Scientist: The target is an N-acetyltransferase from Saccharibacillus: MANIEQQEQSFVMTEDGKEVGKVTYMPREDGVWMIDHTFVAESMRGQHAGEKLVGKVVEAARENGVKIDPVCPFAAALFERKEEYNDVWQRD

The starting design is an 89-residue minibinder: HSRAARQIFKLASNVFISVFEDFDVRAARKYYKKAKKKFRRAVRRGAPLTRKDIRATRKLLRASKRYVKLGDEATLYRAFTELHAVMRE

Computed backbone of the complex, before any changes:
């Protein structure tokens, strides 16, 4: 069973002791979090692993009162799809 | 970017997610067809699309077609990355 744990400026998904996914984010000068990289192992495809990882960043951003700039292509595509992320979406 | 460009990008994003997150070829084909139709209509009706919008969108549509026919994920990933970069300008 895959678990997601927060690390320094990242969330890491592990399954059976192996890293199978990771999302990283970085604060901009103005405090907005840039999601700059999203990785999901091929073994996790079709299991919504990327959505779960990005969702953790969204959850953390809400808890911290910050906005997100989804710089990486995967995060950008996901934000376009999911209207429930609009509350934290920094478009400029 | 115009409303048409943003609407097309939303459909392109659904192609991308269908392939790389959902692993769902049928959904990817569906969104590809919708994106192609919306793009052709926008061009025909003179929607305010920049030259960069048009070029990147055509690359995305060609890459989506290649994915549906040949399973070429790498070309689709690159084409979407380019379109996304244009949309951030």
């Amino acid at each position: 069973m895959a678990n997601i744990e927060q690390q320094e400026q990242s969330f890491v998904m592990t399954e059976d002791g192996k890293e199978v996914g990771k999302v990283t984010y970085m604060p901009r000068e103005d405090g907005v979090w840039m999601i700059d990289h999203t990785f999901v192992a091929e073994s996790m495809r079709g299991q919504h692993a990327g959505e779960k990882l990005v969702g953790k960043v969204v959850e953390a951003a809400r808890e911290n009162g910050v906005k997100i700039d989804p710089v990486c292509p995967f995060a950008a595509a996901l934000f376009e799809r999911k209207e429930e992320y609009n509350d934290v979406w920094q478009r400029d | 970017h115009s409303r048409a460009a943003r609407q097309i990008f939303k459909l392109a994003s659904n192609v991308f997610i269908s392939v790389f997150e959902d692993f769902d070829v049928r959904a990817a084909r569906k969104y590809y067809k919708k994106a192609k139709k919306k793009f052709r209509r926008a061009v025909r009706r003179g929607a305010p699309l920049t030259r960069k919008d048009i070029r990147a969108t055509r690359k995305l549509l060609r890459a989506s077609k290649r994915y549906v026919k040949l399973g070429d994920e790498a070309t689709l990933y690159r084409a979407f990355t380019e379109l996304h970069a244009v949309m951030r300008e």

How does it sit on the target?

Colleague: Its first and fourth helices lie against the target helix that includes P73, F74 and A77, while its residues 19 to 23 meet the target loop around R45. All structures here are predicted, and each change in binding is a model's estimate, not a measurement.

Scientist: Binder E21 hydrogen-bonds to the backbone of target A49, G50 and E51. What does E21L do?

Colleague: It is strongly disfavored by the calculation. Leucine rests against target F74 and L78 but loses the hydrogen bonds. Glutamate probably caps the start of a target helix, where exposed backbone NH groups welcome a carboxylate.

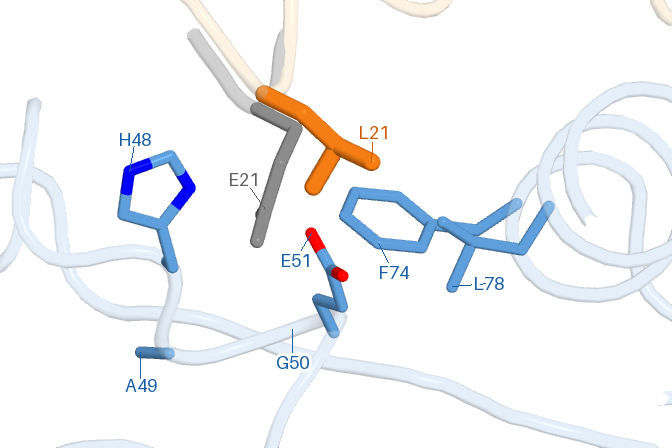
E21L beside target H48 to E51, F74 and L78, with the old side chain gray, the new one orange and target residues blue. Each close-up shows one of several predicted models, with close polar atoms joined by dashes; a bond that most other predictions lack is treated as absent in the text.

Scientist: And F9G, removing a ring that lies against target E80?

Colleague: That design scores below the start. The E80 contact goes, as does binder F16's contact with target A77. Either lost packing or glycine's tendency to loosen a helix could be responsible.

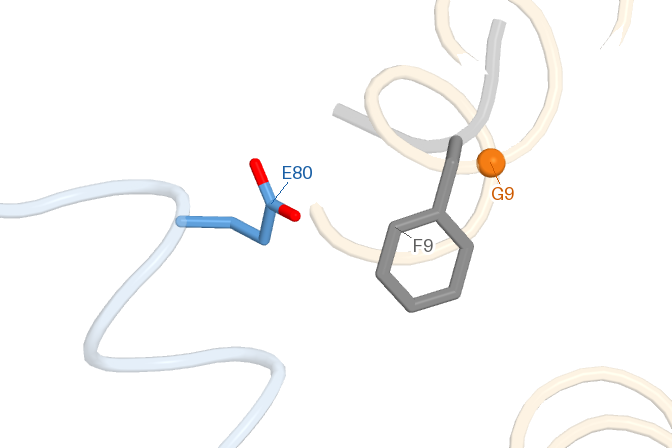
F9G near target E80.

Scientist: F23, in a binder loop, leans on target R45. How does F23E fare?

Colleague: It is computed to be favorable and becomes the current lead. Glutamate stays against R45 and adds a salt bridge. A polar residue may suit this charged spot better than an aromatic ring.

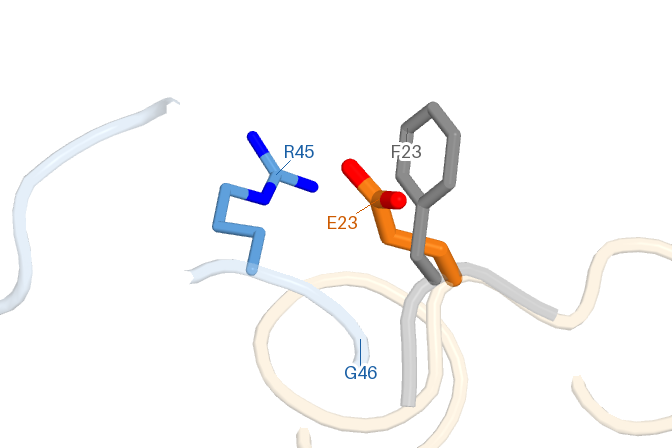
F23E beside target R45 and G46.

Scientist: What about R6K+E23D? Binder R6 has no consistent target contact, and E23 makes that salt bridge.

Colleague: The pair scores above the current lead, and both mutations carry forward. D23 touches target R45 without the bridge. Binder F20 now meets R45 too, while binder V19 loses its backbone hydrogen bond there. These contacts don't clearly explain the gain, and neither mutation can take sole credit.

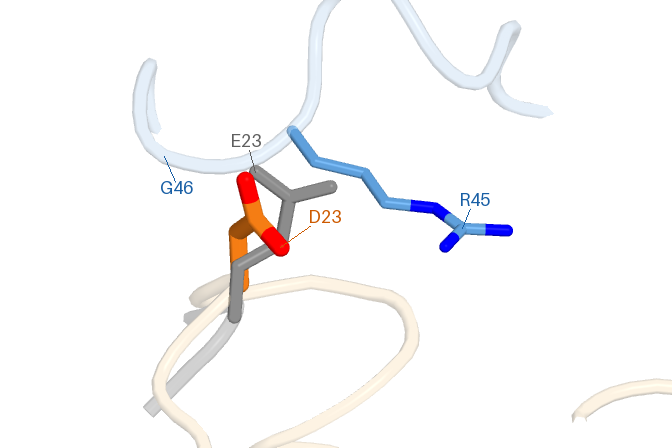
E23D beside target R45 and G46.

Scientist: Binder D22 forms a salt bridge with target R81. What happens with D22A?

Colleague: It scores about level, so D22 stays. Alanine only grazes target G46, but binder N14 gains a hydrogen bond to R81, which may compensate.

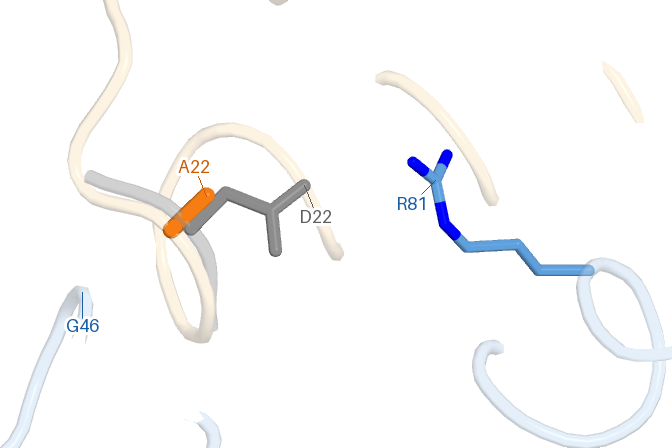
D22A with target G46 and R81.

Scientist: Binder I17 sits against target A77, L78 and R81. What does I17L do?

Colleague: It is expected to help, and this design becomes the current lead. Leucine keeps those contacts and also reaches target F74, while binder N14 hydrogen-bonds to R81. Branching farther from the backbone probably fits this largely nonpolar patch better.

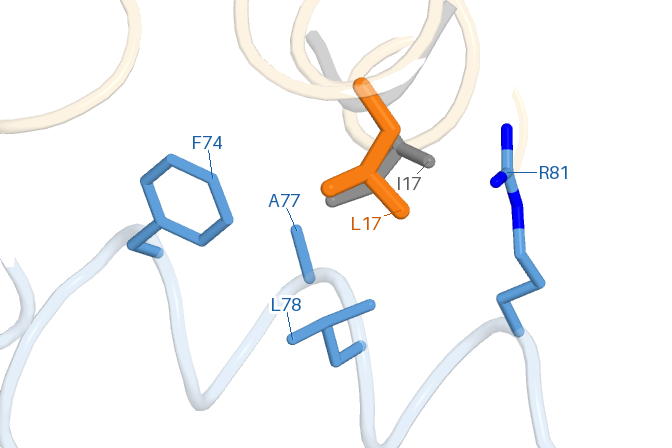
I17L among target F74, A77, L78 and R81.

Scientist: How about D23G, taking away the side chain that rests on target R45?

Colleague: The calculation is indifferent, and D23 remains. Glycine just brushes target R45 and G46, and binder D22 gains a backbone hydrogen bond to G46. This suggests the earlier gain at position 23 owed more to removing phenylalanine than to adding charge.

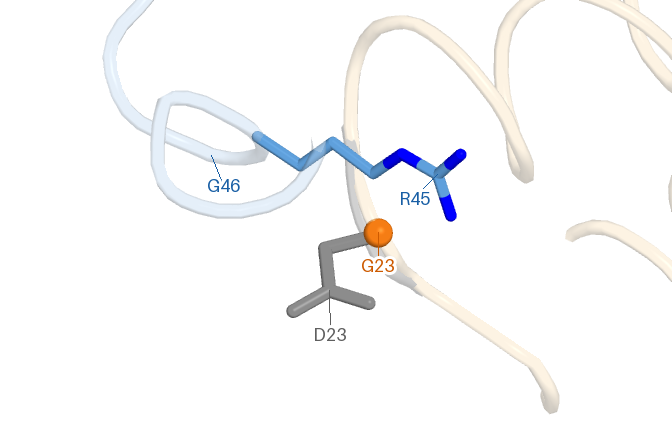
D23G beside target R45 and G46.

Scientist: In the binder's fourth helix, F80 covers target P73 and A77. What about F80A?

Colleague: It scores far below the current lead. Alanine hardly reaches P73. Binder F16 and Y77 make contact with that proline, but apparently cannot replace the ring's broad nonpolar surface.

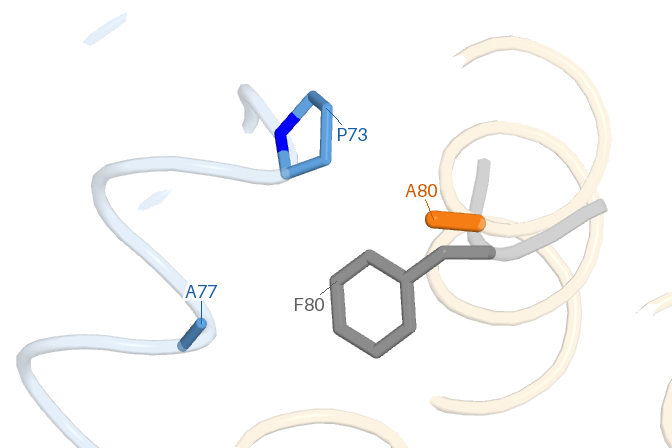
F80A opposite target P73 and A77.

Scientist: Consider S13D+L17F. Binder S13 touches target A77 and E80, and L17 occupies the patch around target F74 and L78.

Colleague: Together they are computed to be very unfavorable. D13 retains only A77, F17 keeps leucine's partners, and binder D22 loses its bridge to target R81. Aspartate may be repelled by E80, or the ring may crowd the patch; the pair doesn't separate these.

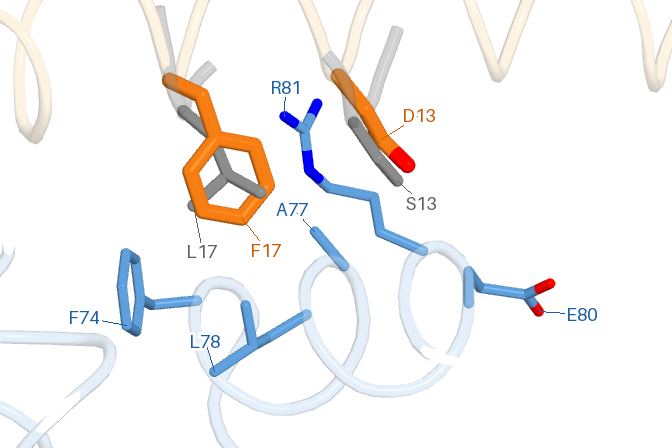
S13D+L17F with target F74, A77, L78, E80 and R81.

Scientist: And V19A+D23G? Binder V19 only skims target R45, while D23 lies against it.

Colleague: That design is computed to be about neutral and isn't kept. A19 still skims R45, and the other contacts shift as with D23G alone. Neither side chain seems to contribute much.

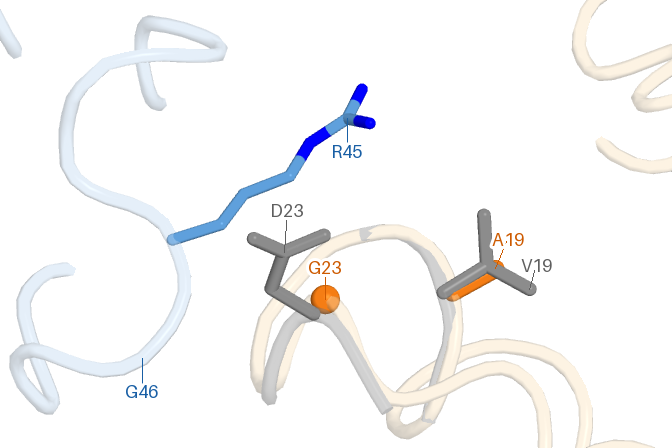
V19A+D23G near target R45 and G46.

Scientist: Back at binder F9, which touches target E80, what does F9S do?

Colleague: It scores on a par with the current lead, which keeps F9. Serine loses the E80 contact just as glycine does. The ring therefore looks dispensable, and glycine's penalty more likely reflects backbone flexibility, though the surrounding designs differ.

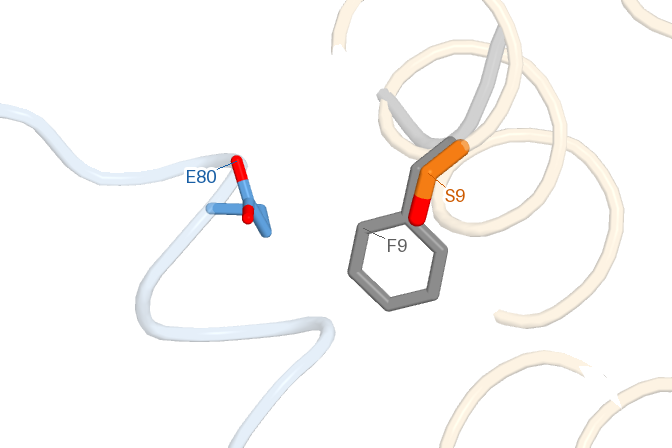
F9S near target E80.

Scientist: Binder Y77 lightly touches target T38 and F74. How does Y77V compare?

Colleague: It is expected neither to help nor to hurt, so Y77 stays. Valine makes no lasting target contact, suggesting that this position is peripheral.

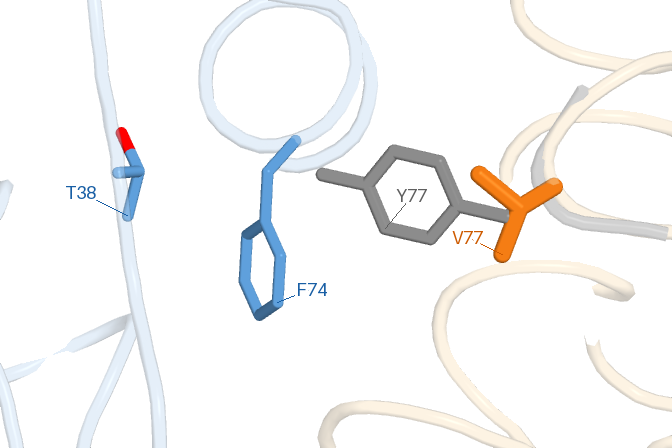
Y77V with target T38 and F74.

Scientist: What about S13K, where the serine sits against target A77 and E80?

Colleague: It is disfavored by the calculation. Lysine gains a salt bridge with E80, but binder F9 loses its contact there and binder F80 loses target A77. The longer side chain probably disturbs neighboring packing by more than the bridge repays.

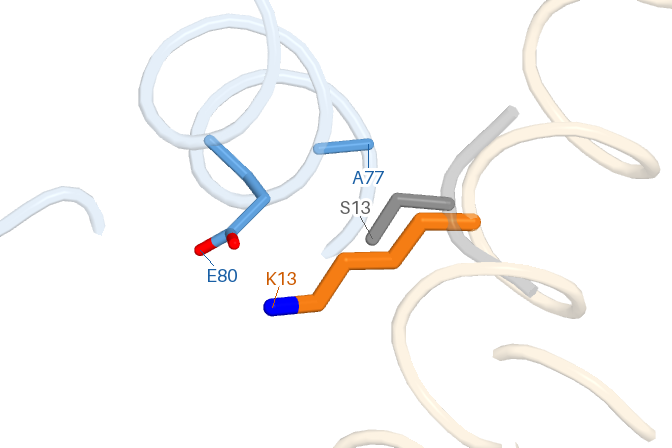
S13K beside target A77 and E80.

Scientist: Take L17Y+E21Q. Binder L17 contacts target F74, A77, L78 and R81, and E21 bonds to the backbone of target G50 and E51.

Colleague: This pair is expected to hurt badly. Tyrosine hydrogen-bonds to E51 but leaves F74 and A77. Glutamine keeps the bond to G50 and loses the one to E51. A poorer nonpolar fit and a weaker, uncharged helix cap could both contribute.

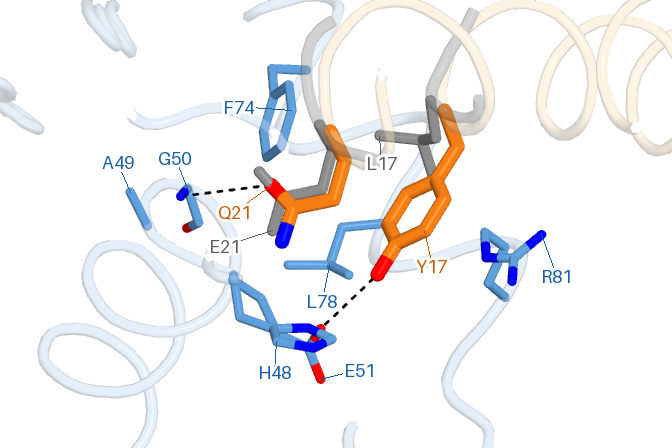
L17Y+E21Q with target H48 to E51, F74, L78 and R81.

Scientist: Binder E21 also lies near the like charge of target E51. What happens with E21K?

Colleague: The design scores far below the current lead. Lysine does form a salt bridge with E51, but it gives up the hydrogen bonds to the target's G50 and E51 backbone and approaches positive target R81. As with leucine, losing the cap is the likely cost.

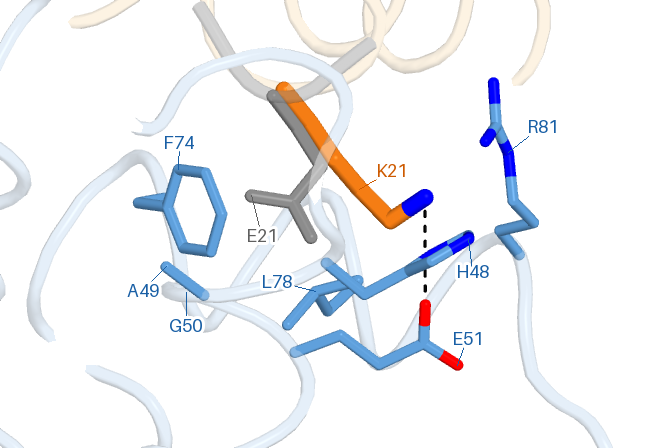
E21K with target H48 to E51, F74, L78 and R81.

Scientist: Binder H84 rests on target V71, P73 and A76. And H84W?

Colleague: It scores roughly the same, and H84 is retained. Tryptophan hydrogen-bonds to the backbone of target P70 and V71 and lies against P70, P73 and A76. There seems to be room for it, but the contacts don't explain why it gains nothing.

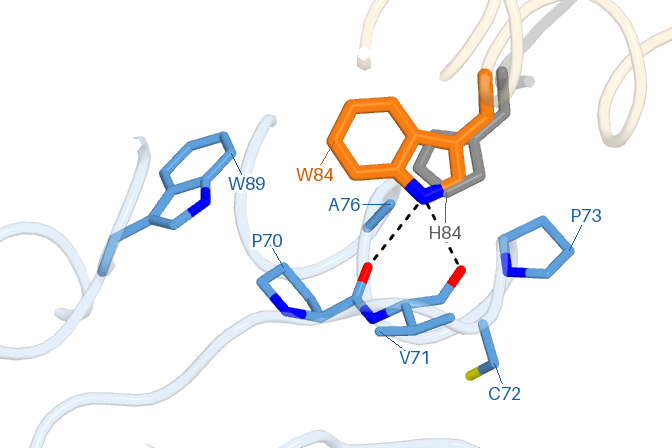
H84W with target P70 to P73, A76 and W89.

Scientist: What of F20W+F80W? Binder F20 touches target R45 and F74, and F80 covers target P73 and A77.

Colleague: The combination is computed to be unfavorable. W20 keeps F74 but loses R45, while W80 keeps its partners and adds a hydrogen bond to the P73 backbone. The larger rings may fit less well, though the cost can't be assigned to either.

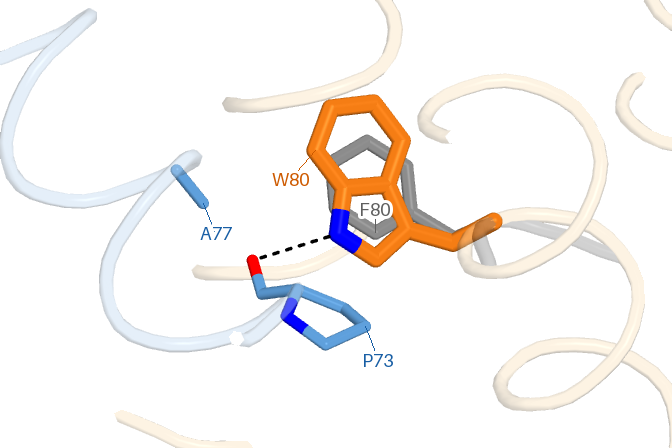
F80W opposite target P73 and A77.

Scientist: How about V19W+D23Y, where valine grazes target R45 and aspartate rests against it?

Colleague: It is heavily disfavored by the calculation. W19 still grazes R45 and Y23 still rests on it, so the contacts don't account for the drop. A dislike of aromatics at position 23 would fit the other variants there, but W19 could also be responsible.

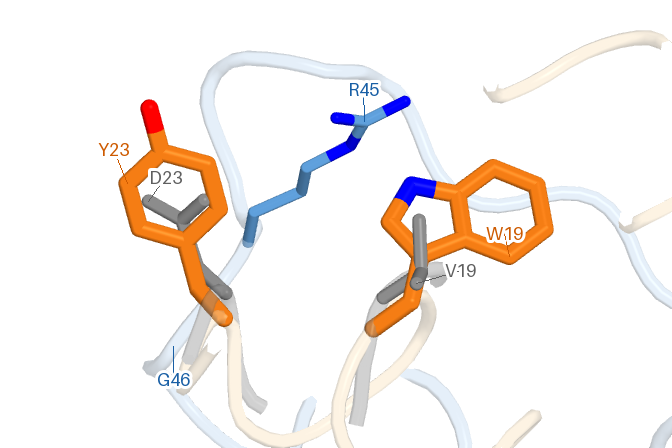
V19W+D23Y near target R45 and G46.

Scientist: And F80V+R88T? Binder F80 lies over target P73 and A77, while R88 forms a salt bridge with target D69 and touches V71.

Colleague: That is expected to hurt a great deal. Neither new residue holds a contact with the target. Judging by F80A, losing the ring could be enough, so the value of R88's bridge remains uncertain.

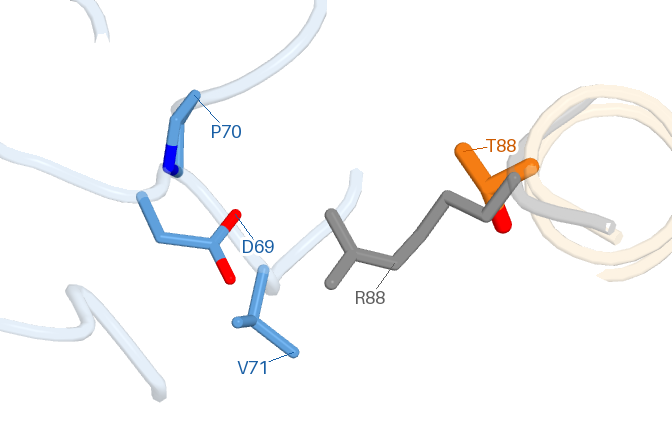
R88T near target D69, P70 and V71.

Scientist: Which design comes out best overall?

Colleague: The one carrying R6K+I17L+F23D relative to the start. It scores far above the starting design, and its interface is predicted with confidence. Its sequence is: HSRAAKQIFKLASNVFLSVFEDDDVRAARKYYKKAKKKFRRAVRRGAPLTRKDIRATRKLLRASKRYVKLGDEATLYRAFTELHAVMRE

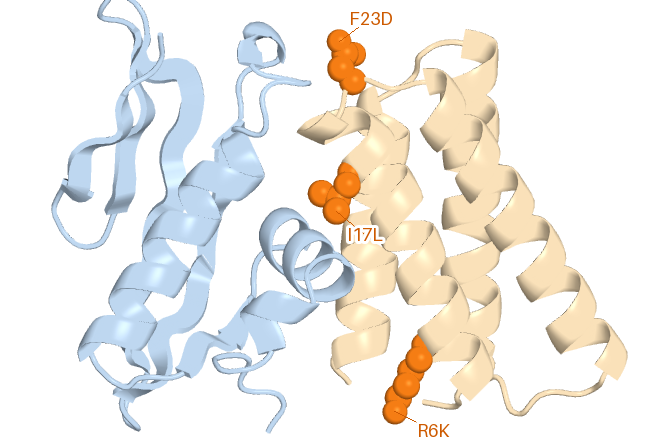
The final complex, with the target pale blue, the binder pale orange and the side chains of R6K+I17L+F23D as orange spheres.

Scientist: So what does this target want from a binder?

Colleague: The predictions point most clearly to binder positions 21, 80 and 17. They favor glutamate at 21, apparently to cap the target helix at G50 and E51, even with a like charge nearby. They favor phenylalanine at 80, spread over target P73 and A77. At 17, leucine is preferred to isoleucine against target F74, A77 and L78, while aromatics appear only in strongly disfavored pairs.

Around that core, the calculation favors a small, neutral residue such as serine at binder position 13, and an acidic residue or glycine at 23, beside target R45. It tolerates serine at 9, alanine at 19 or 22, valine at 77 and tryptophan at 84.

The predictions argue against losing the carboxylate at 21, shrinking 80 or putting glycine in the helix at 9, and, less certainly, against bulky aromatics at 19 and 23. They also disfavor a new salt bridge that comes at the expense of packing or of hydrogen bonds to the target backbone, as with lysine at 13 or 21.